Researcher: The target is a MoaD/ThiS family protein from Desulfofustis sp.

Target sequence: MNVDVTLFPPLRENRFSKSAVTLADSATVQSLLDKLMIDREQVESIYVNGREASFDQRLHAGDRITFLPFIGGG

Starting nanobody, numbered sequentially: QVQLQESGGGLVQAGGSLRLSCTYSGQKSSIIALGWFRQAPGKERETVATINYFKDKLQYADAVKGRFTISRDNAKDTVYLEMNSLKPEDTAVYYCASLFWYEGGDAEENWGQGTQVTVSS

Co-folded model of the target and the binder:
Amino acid sequence: MNVDVTLFPPLRENRFSKSAVTLADSATVQSLLDKLMIDREQVESIYVNGREASFDQRLHAGDRITFLPFIGGG
Amino acid sequence: QVQLQESGGGLVQAGGSLRLSCTYSGQKSSIIALGWFRQAPGKERETVATINYFKDKLQYADAVKGRFTISRDNAKDTVYLEMNSLKPEDTAVYYCASLFWYEGGDAEENWGQGTQVTVSS
């Protein structure tokens, strides 16, 4: 299945700002992070289809995902 | 489309202060996040400070913590970066950037044109 992912700096550096990502049909938010090689410790919050989500939330084809990062020792 | 405009840059002596402004306009269905970024000549762009608009969470890069303050005024559609105790190392073009959420959960990244900050010794 395909989902649409939007990243914000610094997560998008050396990756992409917006892209479709192909996942297994049973994938979760964590599965997406693993595919993008993003550590969950870098993720401050997750939004799926405009609603805050958890790492274990199941994804579906056409879902739109946004990650907001932690920065520095803020 | 959302548009961002920075202002407040200039030349200042080391130890001095500046306040940058980022005004956003256009379609504003929902702001997810907004941040200040900077790029010095010959260096990669780096994150300076961010706001998560839903959680009211502020974050700062280690290099500016204790010296810079990000804040917002939603009535004026403006985000500020107050910069104190400026160092020559802070010399860079400063950019404002945002993620806005549109209907259907589609997010779009928008950038300003940048404002130059020069800190002389």

Modeller: Every structure and binding outcome here is a computed prediction, not a measurement.

Researcher: Could K57F with E109V give the binder a tighter hold?

Modeller: No, the predicted hold stays similar, so the starting design remains our template. In CDR2, F57 rests against target E44 and F70, where lysine only grazed E44. In CDR3, V109 keeps contact with target F8 but gives up the salt bridge to R12. Gain and loss may cancel.

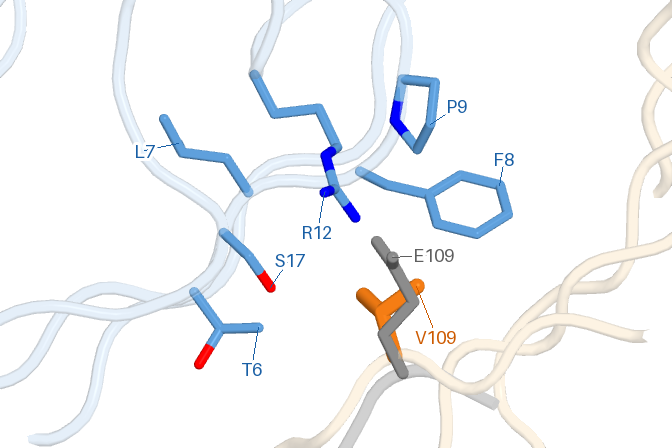
E109V near target F8 and R12, with the old side chain gray, the new one orange and target residues blue. Throughout, dashed lines are the polar contacts of just the one model drawn; a bond that most other predictions lack is treated as absent in the text.

Researcher: Do I32H and L99F cost us anything in binding?

Modeller: Yes, much of the predicted binding is lost. I32 in CDR1 lies against target Y47 and L68, and L99 in CDR3 against target F8. Polar histidine may suit that hydrophobic patch poorly, but the variant cannot be placed reliably.

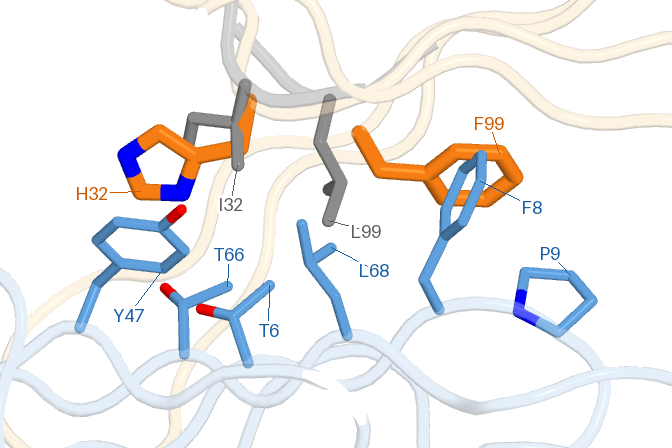
I32H and L99F overlaid on the template's pose, near target F8, Y47 and L68.

Researcher: Assume L99F and G104D are introduced. Is binding predicted to drop?

Modeller: Yes, it's predicted to drop. G104 in CDR3 only brushes target N49 and R64. Without a dependable structure for the variant, contacts cannot explain the loss.

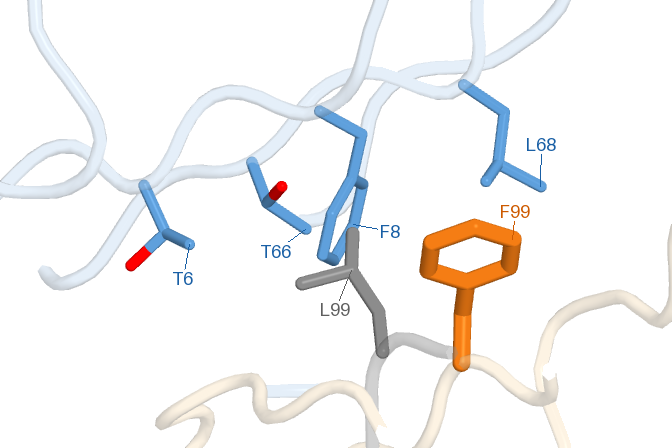
L99F near target T6, F8 and L68.

Researcher: Briefly: N52F plus Q59V, and binding?

Modeller: Severely impaired, in the prediction. In CDR2, N52 hydrogen-bonds to target E44 and S45, and Q59 to the target backbone at P69 and I71. The new arrangement is uncertain, but neither replacement side chain can make those bonds.

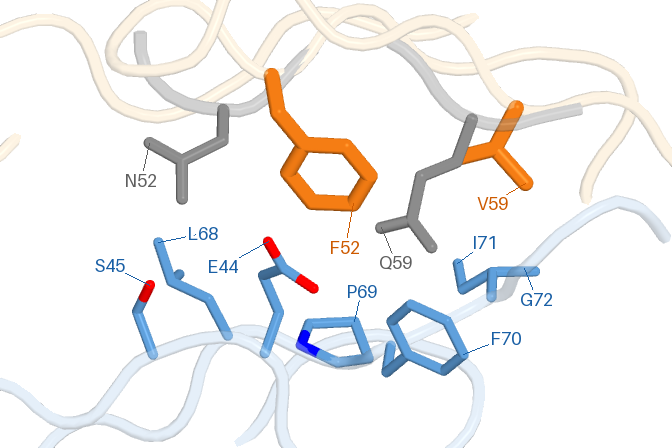
N52F and Q59V near target E44, S45, P69 and I71.

Researcher: Any binding benefit from K57R with G104R?

Modeller: Yes, a predicted benefit, and this becomes the template. R57 forms a salt bridge with target E44, which K57 hardly reached, although binder K55 loses its own bridge there. R104, like the glycine, only skims the target, so arginine's longer reach at 57 is the likelier contributor.

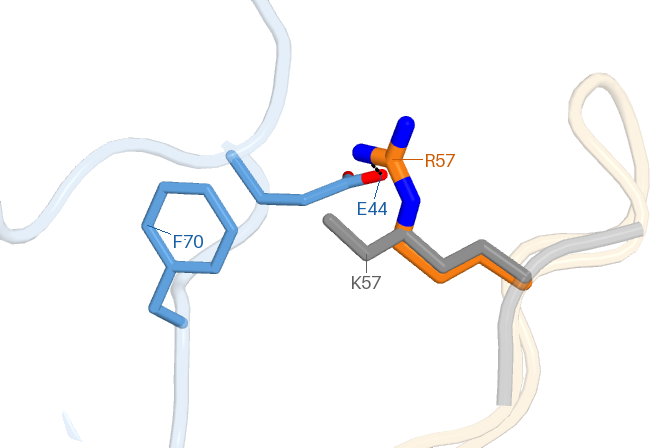
K57R beside target E44 and F70.

Researcher: What happens to binding with Q59Y, W101N, E103W and R104T?

Modeller: It likely goes far down, and no reliable binding position emerges. In the template, Q59 bonds to the target backbone, W101 in CDR3 covers target Y47 and G50, and E103 makes a backbone hydrogen bond to target R64. Disturbing them together may be too much.

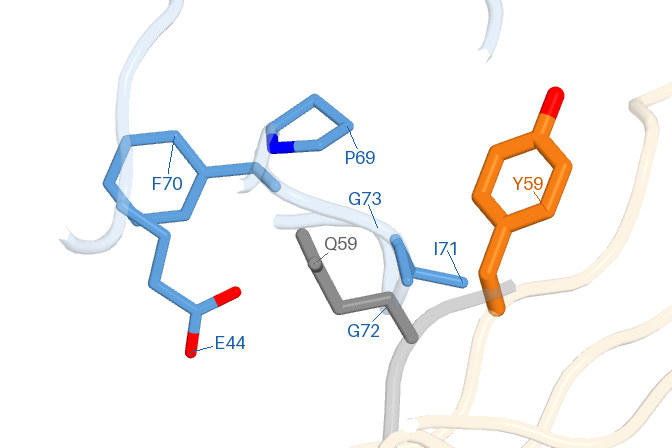
Q59Y near target P69, F70 and I71.

Researcher: Could I32Q, T50D, S98L and R104K tighten the hold?

Modeller: No, the predicted hold is far looser, with uncertain geometry. Binder S98 and R104 make little contact, but I32 sits against target L68, and T50 in CDR2 against target I71. Putting an amide and a charge against those hydrocarbon side chains plausibly hurts.

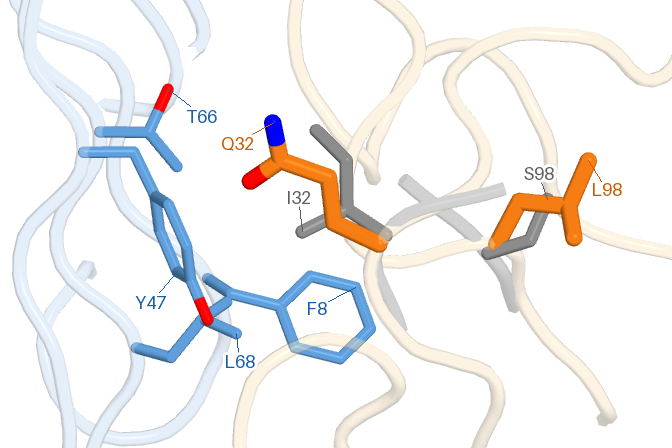
I32Q and S98L overlaid on the template's pose, near target F8, Y47 and L68.

Researcher: Does L99F with R104D cost us anything?

Modeller: Yes, a large loss of predicted binding. F99 meets target F8 as leucine did, and D104 scarcely reaches target R64. Meanwhile, binder framework residue F37 loses target F8, and binder E103 loses its backbone bond to R64. These indirect losses may contribute.

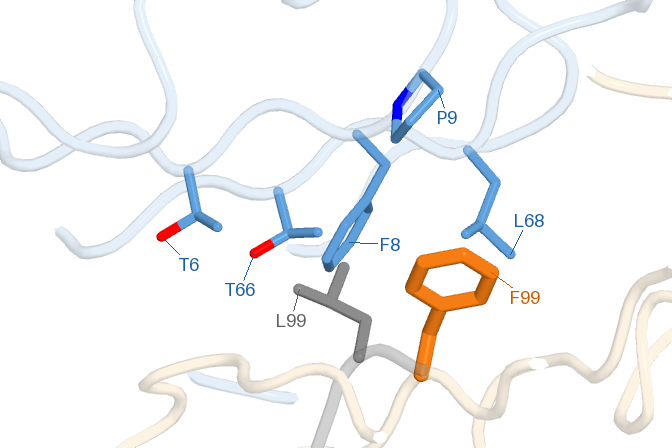
L99F near target F8, P9 and L68.

Researcher: Suppose we introduce F54Y, W101Q, R104T and G105D. Is binding predicted to drop?

Modeller: Yes, a drop is predicted. Q101 gains a hydrogen bond to target T66, but neither it nor Y54 in CDR2 keeps the old packing against target Y47. T104 and D105 remain peripheral. The new bond may not repay the lost aromatic contact.

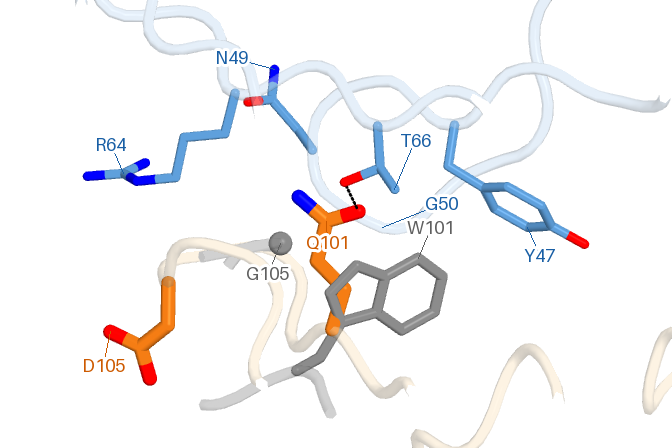
W101Q and G105D near target Y47, R64 and T66.

Researcher: In short: T50Y plus W101N, and binding?

Modeller: The pair impairs predicted binding. Y50 extends beyond target I71 to L68 and P69 and bonds to the P69 backbone, but binder Q59 loses its bond there. The small N101 gives up tryptophan's packing on target Y47 and G50, which may outweigh tyrosine's gains.

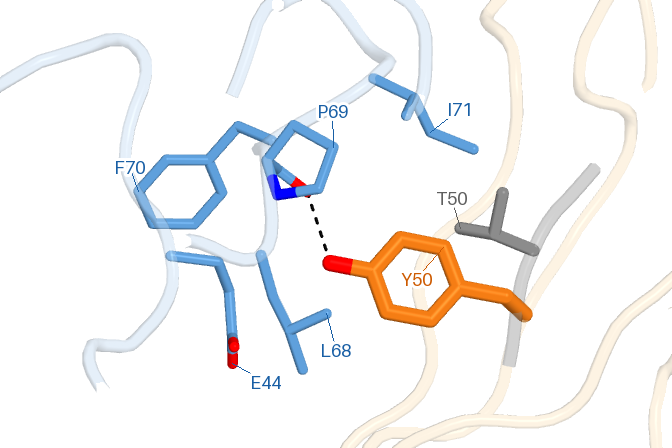
T50Y near target L68, P69 and I71.

Researcher: Any benefit from A97F with W101Q?

Modeller: None, it's a predicted liability. A97 in CDR3 grazes target F8, whereas the bulkier F97 finds no stable contact. Q101 again trades target Y47 for a bond to T66. Binder F37 and F54 also lose target F8 and Y47, respectively, suggesting poorer packing on both rings.

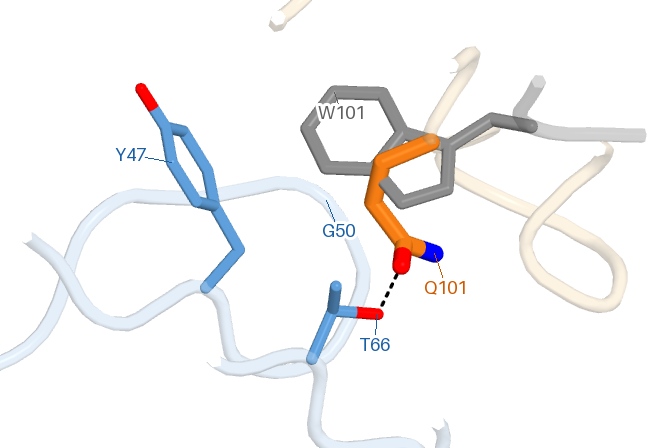
W101Q near target Y47, G50 and T66.

Researcher: What happens to binding in the N52D, E103P variant?

Modeller: It likely falls sharply. D52 hydrogen-bonds to target S45 and Y47, but puts a negative charge beside target E44, formerly a bonding partner. P103 loses the backbone bond to target R64. Either the repulsion or that loss could be responsible.

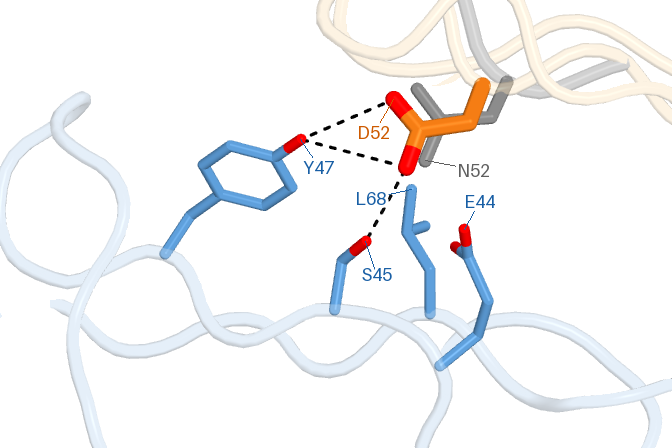
N52D near target E44, S45 and Y47.

Researcher: Could N52L, F54L, Q59F and W101L give a tighter hold?

Modeller: No, a far looser one is predicted, with no trustworthy placement. The binder loses its hydrogen-bonding amides at 52 and 59 and both aromatics facing target Y47. Hydrophobic replacements at 52 and 59 again look unsuitable, though their effect isn't isolated.

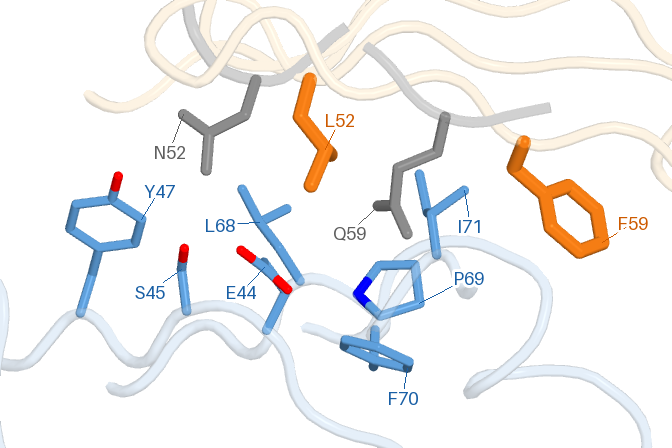
N52L and Q59F near target E44, S45, P69 and I71.

Researcher: Do R57V and W101L cost us binding?

Modeller: Yes, predicted binding is lost. L101 preserves tryptophan's contact with target Y47 and G50, while the short, neutral V57 forfeits the salt bridge to target E44. That makes position 57 the stronger suspect.

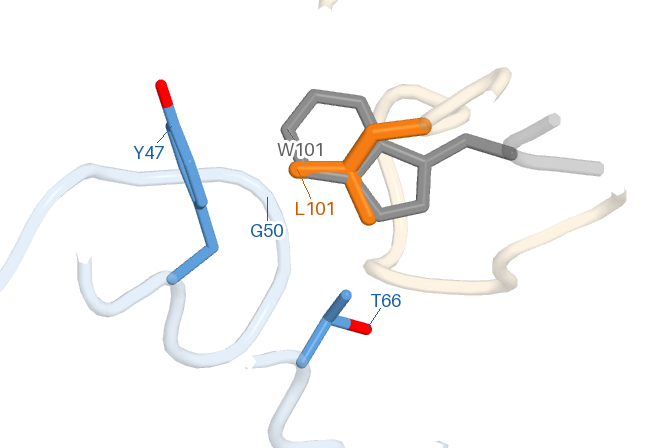
W101L near target Y47 and G50.

Researcher: Assume I32L, F54R, L99F and E108D are introduced. Is binding predicted to drop?

Modeller: No, it's predicted to rise, and this design becomes the template. L32 contacts target Y47 as well as L68, while R54 largely lets go of Y47. F99 stays on target F8, which D108 in CDR3 now brushes, and binder W101 spreads onto target N49 and R64. Broader packing may explain the gain, but no mutation can be credited alone.

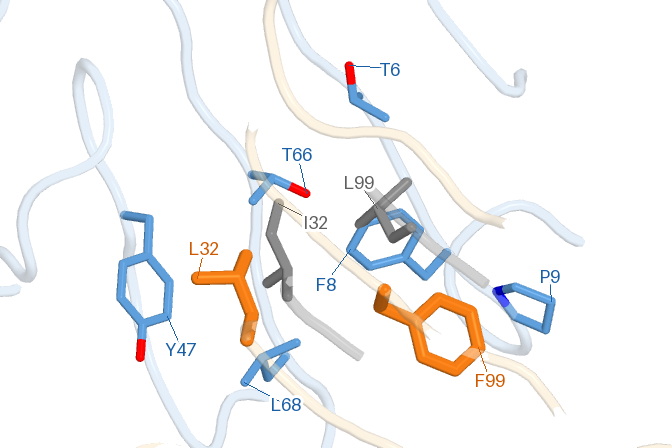
I32L and L99F near target F8, Y47 and L68.

Researcher: Briefly: W101L plus R104D, and binding?

Modeller: The pair improves predicted binding and is carried forward. L101 covers less than tryptophan but retains target Y47 and G50. Where R104 hardly met target R64, D104 makes a salt bridge and a backbone hydrogen bond, and binder F99 and W111 gain contact with target P9. Charge pairing plausibly helps, but earlier designs with both F99 and D104 fare worse, so it seems to depend on the surrounding residues.

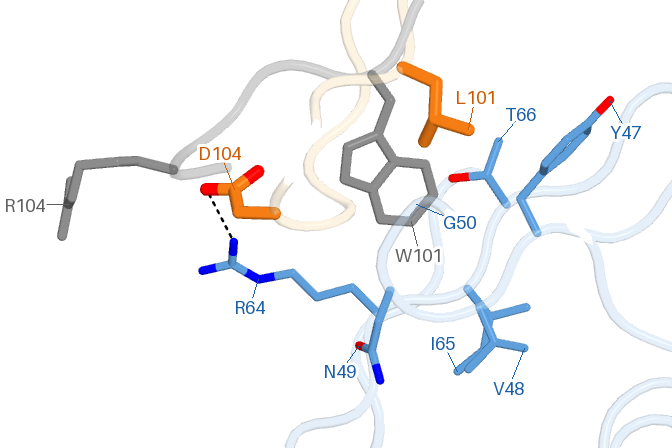
W101L and R104D near target Y47, G50 and R64.

Researcher: Which design is best overall?

Modeller: That last one, which has a confidently modelled interface and is predicted to bind far better than the start. It carries I32L, F54R, K57R, L99F, W101L, G104D and E108D.

Final sequence: QVQLQESGGGLVQAGGSLRLSCTYSGQKSSILALGWFRQAPGKERETVATINYRKDRLQYADAVKGRFTISRDNAKDTVYLEMNSLKPEDTAVYYCASFFLYEDGDADENWGQGTQVTVSS

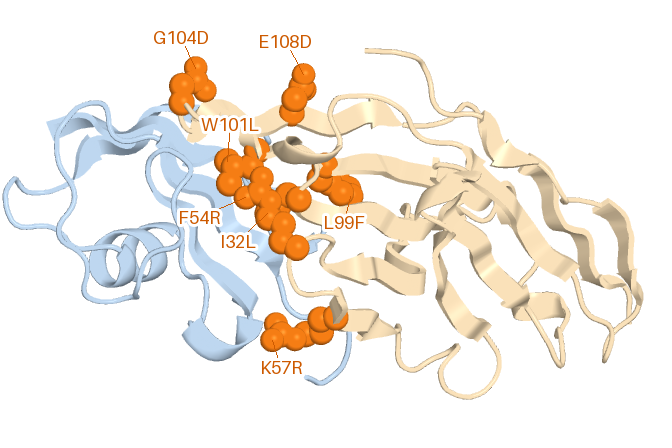
The final complex, with the target pale blue, the binder pale orange and the changed side chains as orange spheres.

Researcher: What does this target want from a binder?

Modeller: The predictions favor hydrophobic side chains on its nonpolar surfaces: binder L32 on target Y47 and L68, binder L101 on target Y47 and G50, and binder F99 on target F8 and P9. They favor keeping neutral amides at binder 52 and 59, which hydrogen-bond to target E44 and to the backbone of target P69 and I71. They also favor complementary charges, with binder R57, D104 and D106 facing target E44, R64 and K18, respectively.

They disfavor designs with polar replacements at binder 32 or 101, an acid at 52, or hydrophobic replacements at 52 and 59. These lessons all come from combined mutations, and F99, L101 and D104 each appear in losing designs too, so they are best judged together with their neighbors.